The binder, a nanobody, covers a surface where the side of a helix lies next to a beta strand. Glutamines and hydrophobic side chains mingle along this patch of the target, a nuclear transport factor 2 family protein from Nonomuraea typhae. All structures and binding effects described here are computed predictions, not experimental results.

Target sequence: MTTDNLSIVQQALAALVQTGDVDALAPLLTEDFVHHRPDASATKTEWLDAVRAALKHIDGMQVEVQHVLASGDHVVMHSRRWLPGAEPGIVVVDVWRFDEGRIAEAWEIIEPVSRAAEHLSWWDIR

Starting binder sequence: EVQLVESGGGLVQAGGSLRLSCVASGISVEKYALAWYRQPPGNERDWVATIAGNIIMRADSVKGRFTVSRDNAKNTLYLQMNSLEPEDTATYYCWDYYNKIWGQGTLVTVSS

In silico complex, binder last:
């Protein structure tokens, strides 16, 4: 089961790369799919539209996956992403929850590398 | 017709290195999402690494030891395997996600 969910993530990535068409992702998502950022959530249609718009701006983006882990109905991907010449880029954690072989829910956490030290002020008690 | 042909397998001592090749025909390795899988003796195929456009993923068990790359002019996918361990012994396969095609495999044996 967990191997199957990992394979589905890879199929989704492959479909997007092969076609350049975000609509190739739609059959891999449940109809009630929801995508979460820390500050906002998106329905299936809203998320697919957002990805379509983002693809126009991220041509040439490199993605290095640091970890991909599957446990139960969840897959977690930890990656570093950057545009050549616009480094250092971002660190991204994606969590996907699966329902019967389709992605039902996703969470995305993005950390801009150039601003990561700003989190240290959160810990500063003085 | 899409075809994937692996080569470069063999017997190597633990700690050694090998580079596997997967020569593709009928598709472009530059444009297609391709993967390496391995099947240890008596076991199921396990995912090793994927390259899809600018996306590279590797299983945690091979991270830091294996590198995936491609040579577009030769239409070839590579798997550079370093610091080999006996647990890496398997038949290694190339996989085309879109056409759902496997290569015939190349055997890697790592002796202690």
């Amino acid at each position: 089961m967990t191997t199957d969910n990992l394979s589905i993530v890879q199929q989704a990535l492959a479909a997007l790369v092969q076609t350049g068409d975000v609509d190739a992702l739609a059959p891999l998502l449940t109809e009630d799919f929801v995508h979460h950022r820390p500050d906002a959530s998106a329905t299936k249609t809203e998320w697919l539209d957002a990805v379509r718009a983002a693809l126009k701006h991220i041509d040439g983006m490199q993605v290095e996956v640091q970890h991909v882990l599957a446990s139960g109905d969840h897959v977690v991907m930890h990656s570093r992403r950057w545009l050549p010449g616009a480094e250092p880029g971002i660190v991204v954690v994606d969590v996907w929850r699966f329902d019967e072989g389709r992605i039902a829910e996703a969470w995305e956490i993005i950390e801009p590398v150039s601003r990561a030290a700003e989190h240290l002020s959160w810990w500063d008690i003085r | 017709e899409v075809q994937l042909v692996e080569s470069g397998g063999g017997l190597v001592q633990a700690g050694g290195s090998l580079r596997l090749s997967c020569v593709a025909s009928g598709i472009s390795v530059e444009k297609y999402a391709l993967a390496w899988y391995r099947q240890p003796p008596g076991n199921e195929r396990d995912w090793v690494a994927t390259i899809a456009g600018n996306i590279i993923m590797r299983a945690d068990s091979v991270k830091g030891r294996f590198t995936v790359s491609r040579d577009n002019a030769k239409n070839t996918l590579y798997l550079q395997m370093n610091s080999l361990e006996p647990e890496d012994t398997a038949t290694y396969y190339c996989w085309d996600y879109y056409n759902k095609i496997w290569g015939q495999g190349t055997l890697v044996t790592v002796s202690s």

Numbering runs sequentially along each chain, not by an antibody scheme. At the start, the binder's CDR1 and CDR3 loops meet the target helix at Q10, A14 and Q18, while CDR2 pairs backbone to backbone with the target strand at V63 and V65.

## Round 1: Y97F

Binder Y97, in CDR3, hydrogen-bonds to target Q10 and rests against Q10 and A14. The edit Y97F removes its hydroxyl. The predicted outcome for binding is an improvement, and the edit is carried forward.

F97 still touches target Q10 and A14 and adds Q11. Binder W47 and T50 now hydrogen-bond to Q10, though binder Y32 loses its backbone bond to target Q18. The hydroxyl is probably dispensable because the glutamine finds other partners.

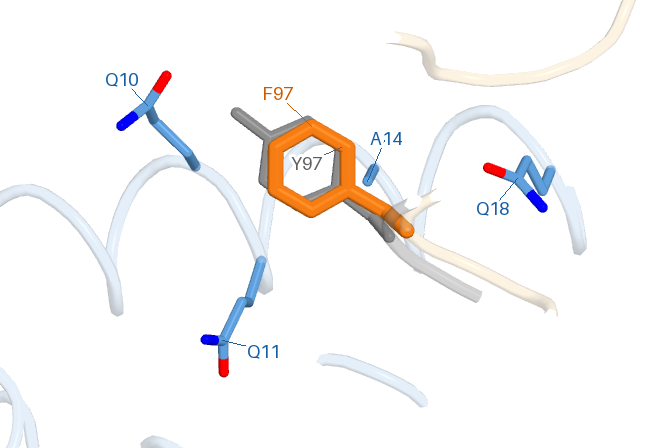
Y97F is shown near target Q10, Q11, A14 and Q18, with the old side chain gray, the new one orange and target residues blue. The close-ups each come from a single predicted structure, whose polar contacts are dashed; the text follows the consensus of the predictions, so the two can differ.

## Round 2: I55N

Binder I55, in CDR2, sits against V63 on the target strand. Introducing I55N sharply decreases predicted affinity, so isoleucine stays.

The variant cannot be placed reliably on the target, leaving no new contacts to read. A likely reason is that asparagine's amide is costly to remove from water, and a valine side chain offers it no hydrogen bond in return.

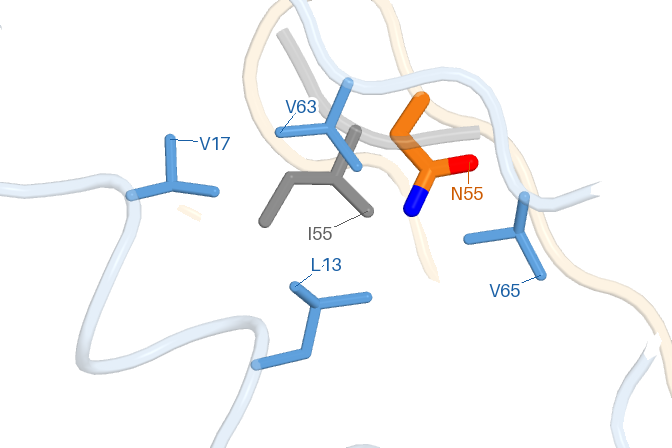
I55N is shown with target L13, V17, V63 and V65.

## Round 3: T50Y+A52V

In CDR2, binder T50 hydrogen-bonds to target Q10, and binder A52 only grazes target V17. For T50Y+A52V, the computed call is far better, and both edits join the best design so far.

Y50 lies against target Q10 and hydrogen-bonds to the backbone of Q10 and A14, while V52 makes fuller contact with V17. Binder W47 lets go of target Q10, and binder N54 no longer packs against target M61. The larger side chains plausibly fill space beside the helix, but this round cannot divide the credit between them.

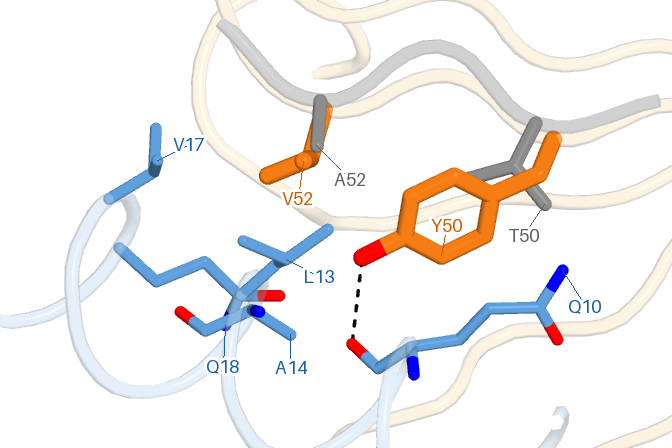
T50Y+A52V is shown with target Q10, L13, A14, V17 and Q18.

## Round 4: M57Q+F97E

Binder M57, in CDR2, touches target V65, and binder F97 covers target Q10 and Q11. The binder with M57Q+F97E is expected to bind far less avidly than the best design so far, and both edits are dropped.

No dependable binding arrangement emerges. Each edit exchanges a hydrophobic side chain for a polar or charged one, so lost packing at either position could be responsible.

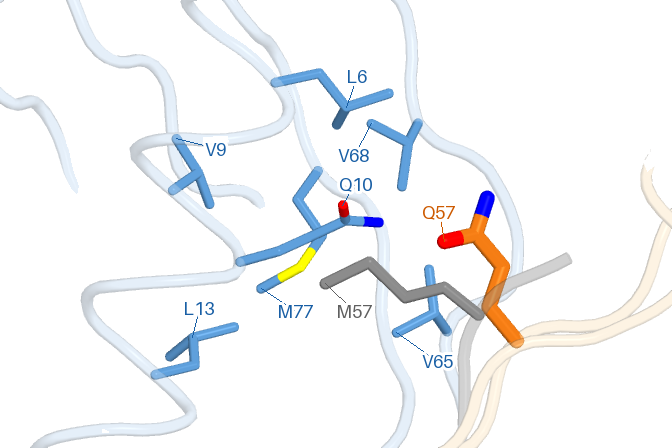
M57Q is shown with target residues including L13, V65 and V68.

## Round 5: Y50T+F97D

Binder Y50 bonds to the target backbone at Q10 and A14, while binder F97 leans on Q10 and Q11. In the prediction, Y50T+F97D seems to diminish affinity greatly, and neither edit is kept.

T50 hydrogen-bonds to target Q10, and D97 to target S7 and Q11, but binder Y32 and A33 lose their hold around target A14 and Q18. The new hydrogen bonds apparently cannot make up for the missing rings and the loosened CDR1.

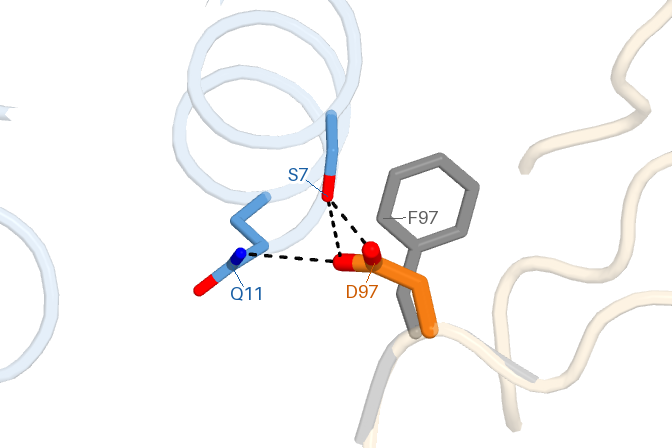
F97D is shown with target S7 and Q11, with the old binder laid onto the new pose.

## Round 6: Y50N

The edit Y50N puts a short amide in place of the binder ring that lies on target Q10 and reaches the helix backbone. The predicted outcome is a steep decline, so Y50 remains.

The binder's position becomes uncertain. Asparagine is probably too short and polar to fill the space the ring occupies, and as a lone edit it points directly to the importance of position 50.

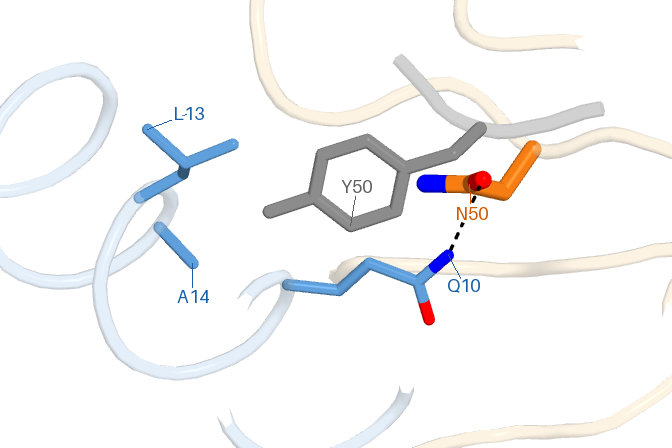
Y50N is shown with target Q10, L13 and A14.

## Round 7: A33F

Binder A33, in CDR1, nestles against target A14 and makes a backbone hydrogen bond to target Q18. Introducing A33F greatly decreases modelled affinity, and the edit is discarded.

There is no trustworthy complex to inspect. Where alanine meets alanine the chains must come close, so a phenyl ring likely has no room.

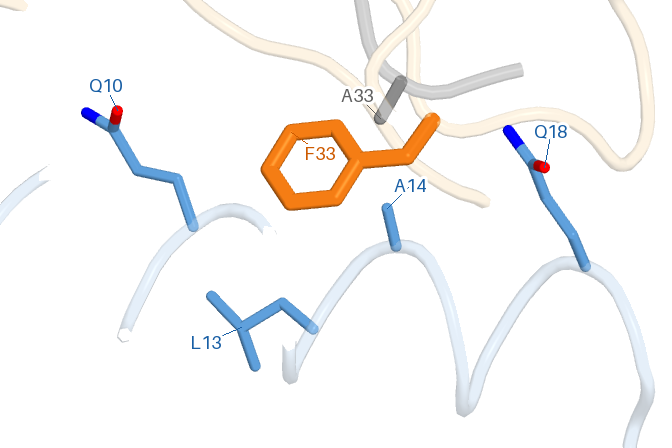
A33F is shown with target Q10, L13, A14 and Q18.

## Round 8: Y50L

Leucine replaces binder Y50, which packs against target Q10 and bonds to the backbone of Q10 and A14. For Y50L, the computed call is worse, and tyrosine is retained.

L50 still touches Q10 but makes no hydrogen bonds. Binder W47 gains contact with target Q10, and binder V52 and F97 with target A14. The setback is milder than with asparagine, suggesting that hydrophobic bulk does part of the job. The remainder could come from tyrosine's ring or its hydroxyl.

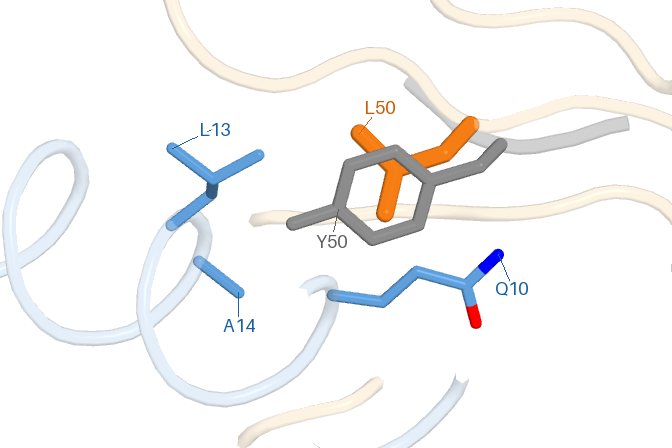
Y50L is shown with target Q10, L13 and A14.

## Round 9: Y32K+A33G+N54H

Binder Y32 touches target Q18, and binder A33 meets A14 and Q18. In CDR2, N54 bonds to the backbone of target M61 and rests on Q62. The binder with Y32K+A33G+N54H is predicted to bind far less avidly than the best design so far, which stands.

The variant finds no convincing placement. Losing both a ring and a methyl group may loosen CDR1 from the helix, but the effects of the three edits cannot be separated here.

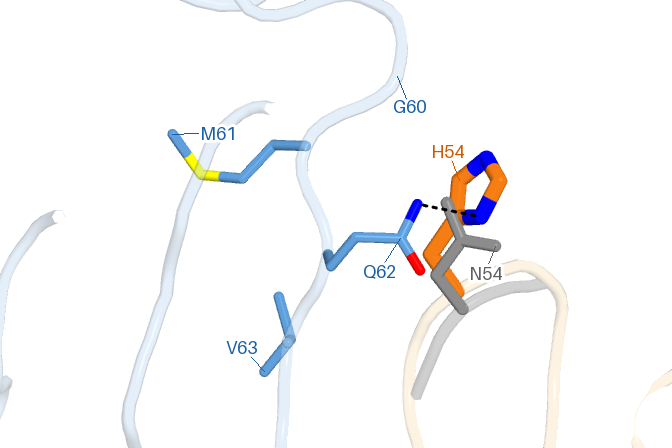
N54H is shown with target G60, M61, Q62 and V63.

## Round 10: A33F+Y50N+I55T

Binder A33 and Y50 engage the target helix at Q10, A14 and Q18, while binder I55 spans target L13 and V63. A33F+Y50N+I55T seems to diminish predicted affinity severely and is set aside.

No contacts can be assigned with confidence. A33F and Y50N are each very damaging alone, so the result says little about threonine at position 55.

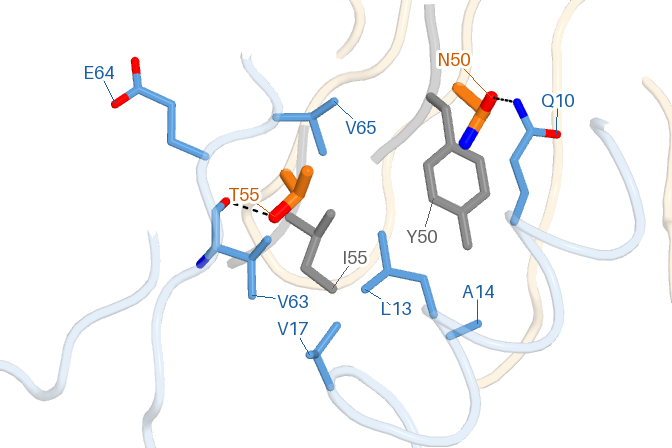
I55T and Y50N are shown with target residues including Q10, L13 and V63.

## Round 11: A33Q+V52P

Binder A33 sits against target A14 and bonds to Q18, and binder V52 touches target V17. The edits A33Q+V52P are made together. The computed outcome is a large decline, and neither is carried forward.

The modelled complex is too uncertain to interpret. Glutamine may crowd the helix, and proline may distort CDR2 by restricting its backbone. Either could be enough.

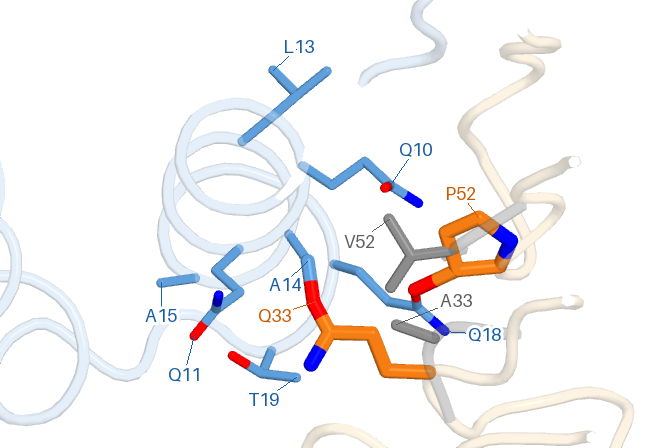
A33Q+V52P is shown with target residues including L13, A14 and Q18.

## Round 12: Y50F+G53D+N54H

Binder Y50 bonds to the target helix backbone, binder G53 brushes target V17, and binder N54 engages target M61 and Q62. Introducing Y50F+G53D+N54H increases predicted affinity, and all three edits enter the best design so far.

F50 gives up tyrosine's hydrogen bonds and lies against target Q10 and L13, while D53 still only brushes V17. H54 contacts target Q62 and V63 and bonds to the backbone of V63 instead of M61. A closer fit to the strand may explain the gain, although no single edit is isolated.

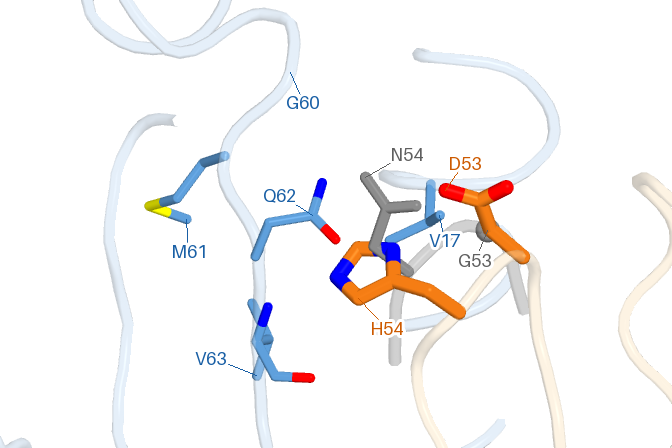
N54H and G53D are shown with target V17, G60, M61, Q62 and V63.

## Round 13: Y32N+F50L+I56E

Binder Y32 rests on target Q18, binder F50 on Q10 and L13, and binder I56, in CDR2, just reaches target V65. For Y32N+F50L+I56E, the computed call is far worse, and the edits are dropped.

The variant has no reliable docked position. Removing aromatic rings from the helix face is a plausible cost, in keeping with round 8, and the new charge at position 56 may add to it.

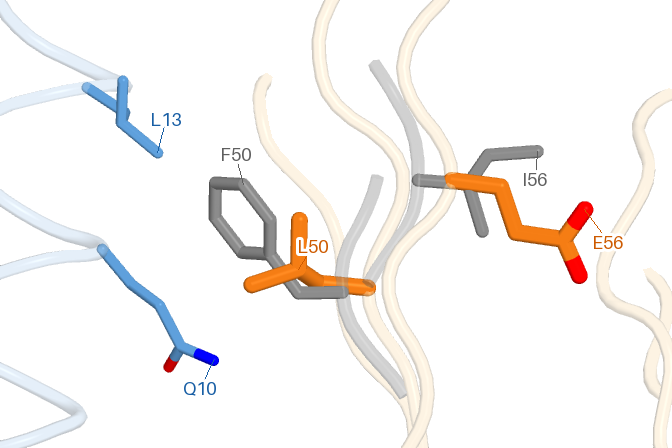
F50L and I56E are shown with target Q10 and L13, with the variant laid onto the earlier design's pose.

## Round 14: D53G+Y98K

Binder D53 skims target V17, and binder Y98, in CDR3, lies on target T19. The binder with D53G+Y98K is expected to bind less avidly than the best design so far, so D53 and Y98 stay.

G53 likewise skims V17, and K98 makes only glancing contact with target Q18. Binder H54 loses target V63 and binder F97 loses Q11, although binder V52 and I55 gain helix contacts. The cost may come from the missing ring, a more flexible CDR2, or both.

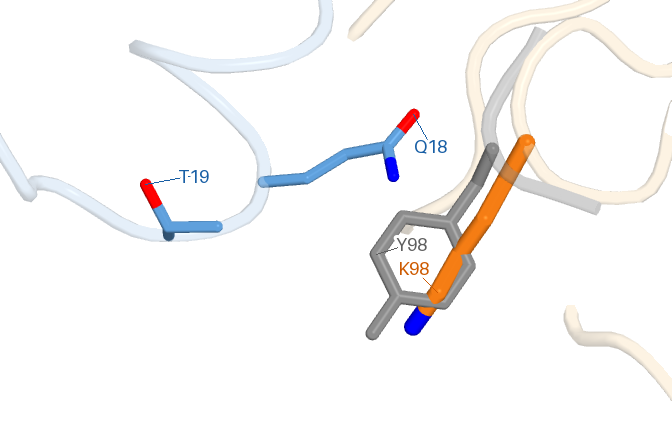
Y98K is shown with target Q18 and T19.

## Round 15: I56T

Binder I56 has only marginal contact with target V65. In the prediction, I56T seems to diminish affinity greatly, so isoleucine is kept.

T56 lightly touches target V63 and V65, and binder H54 loses its packing and hydrogen bond with V63. The direct contacts at position 56 do not explain so large an effect. Isoleucine may instead help hold CDR2 in shape against the strand.

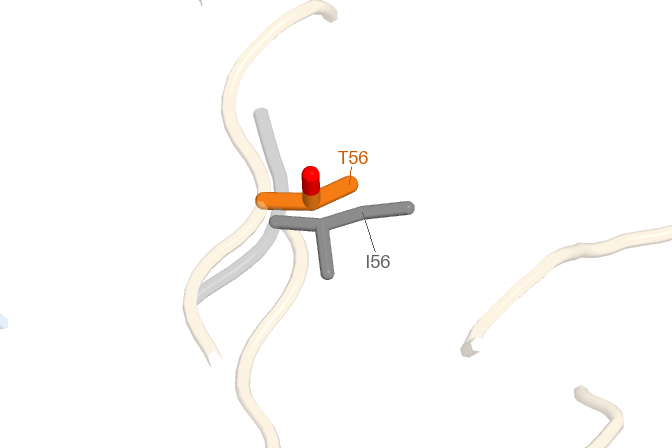
I56T is shown with no target residue close enough to be drawn.

## Round 16: F50Y

Binder F50 lies against target Q10 and L13, and the edit F50Y restores its hydroxyl. The predicted outcome is essentially no change, and F50 stays.

Y50 keeps that packing and regains hydrogen bonds to the backbone of target Q10 and A14, while binder Y32 loses contact with target Q18. The ring therefore appears to matter more than the hydroxyl, whose bonds may only repay the cost of leaving water. This also suggests that the gain in round 12 comes from G53D, N54H or both.

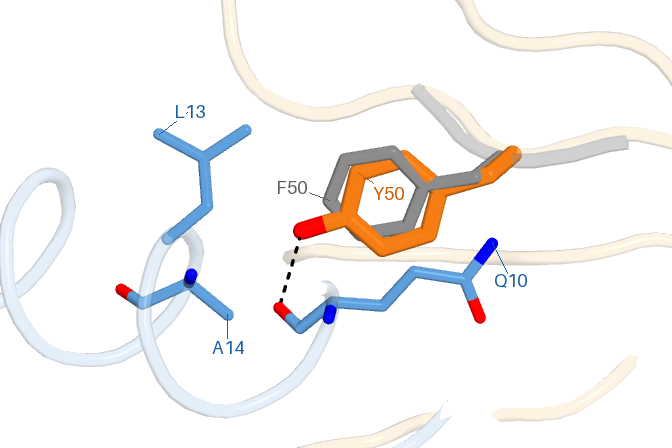
F50Y is shown with target Q10, L13 and A14.

## Round 17: A33N+F50N+I55L

Binder A33 meets target A14 and Q18, binder F50 covers Q10 and L13, and binder I55 touches V63. Introducing A33N+F50N+I55L sharply decreases predicted affinity, and none of the edits is kept.

The binder cannot be positioned with confidence. Asparagine at position 50 is already costly alone in round 6, and a larger residue at 33 may add crowding. The effect of I55L itself remains unknown.

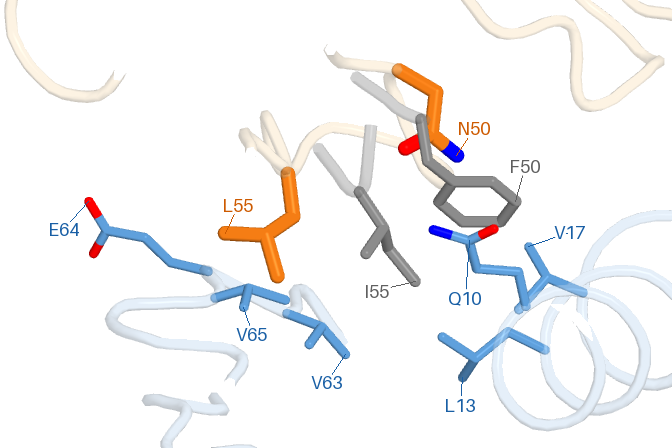
I55L and F50N are shown near target Q10, L13 and V63, with the variant laid onto the earlier design's pose.

## What this target wants

The best design overall comes from round 12. Relative to the start it carries T50F+A52V+G53D+N54H+Y97F, and it is predicted to bind far better, with a confidently modelled interface.

Final binder sequence: EVQLVESGGGLVQAGGSLRLSCVASGISVEKYALAWYRQPPGNERDWVAFIVDHIIMRADSVKGRFTVSRDNAKNTLYLQMNSLEPEDTATYYCWDFYNKIWGQGTLVTVSS

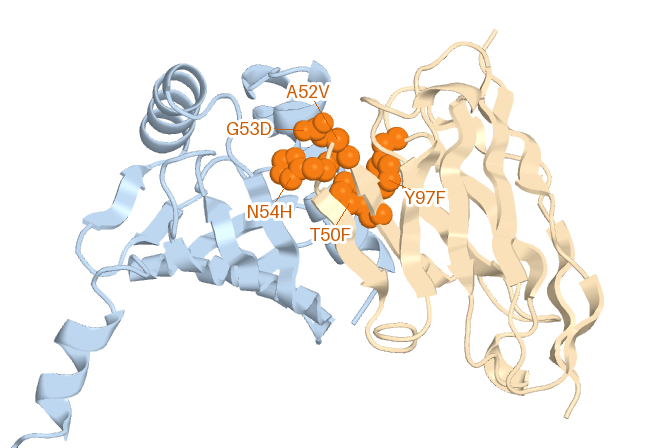
The whole final complex is shown with the target pale blue, the binder pale orange and side chains that differ from the start as orange spheres.

Along the helix, the predictions favor hydrophobic packing. Binder position 50 does best with an aromatic ring, phenylalanine or tyrosine, against target Q10 and L13. Position 97 prefers phenylalanine to tyrosine beside target Q10 and Q11, and a small alanine at 33 fits against target A14. Binder V52 on target V17, Y32 on Q18 and Y98 on T19 complete this face, though none is tested alone.

Along the strand, the predictions favor isoleucine at binder positions 55 and 56, and the pair D53 and H54, with histidine bonding to the backbone of target V63. Binder M57 and framework W47 cover hydrophobic surface around target V68, and framework K63 bonds to the backbone of target Q66.

The predictions argue against bulk at binder position 33, short polar side chains at 50, 55 or 56 and, on the evidence of combined edits only, an acidic residue at 97. They favor side chains that fit the surface and appear to support CDR2 over those that merely add hydrogen bonds.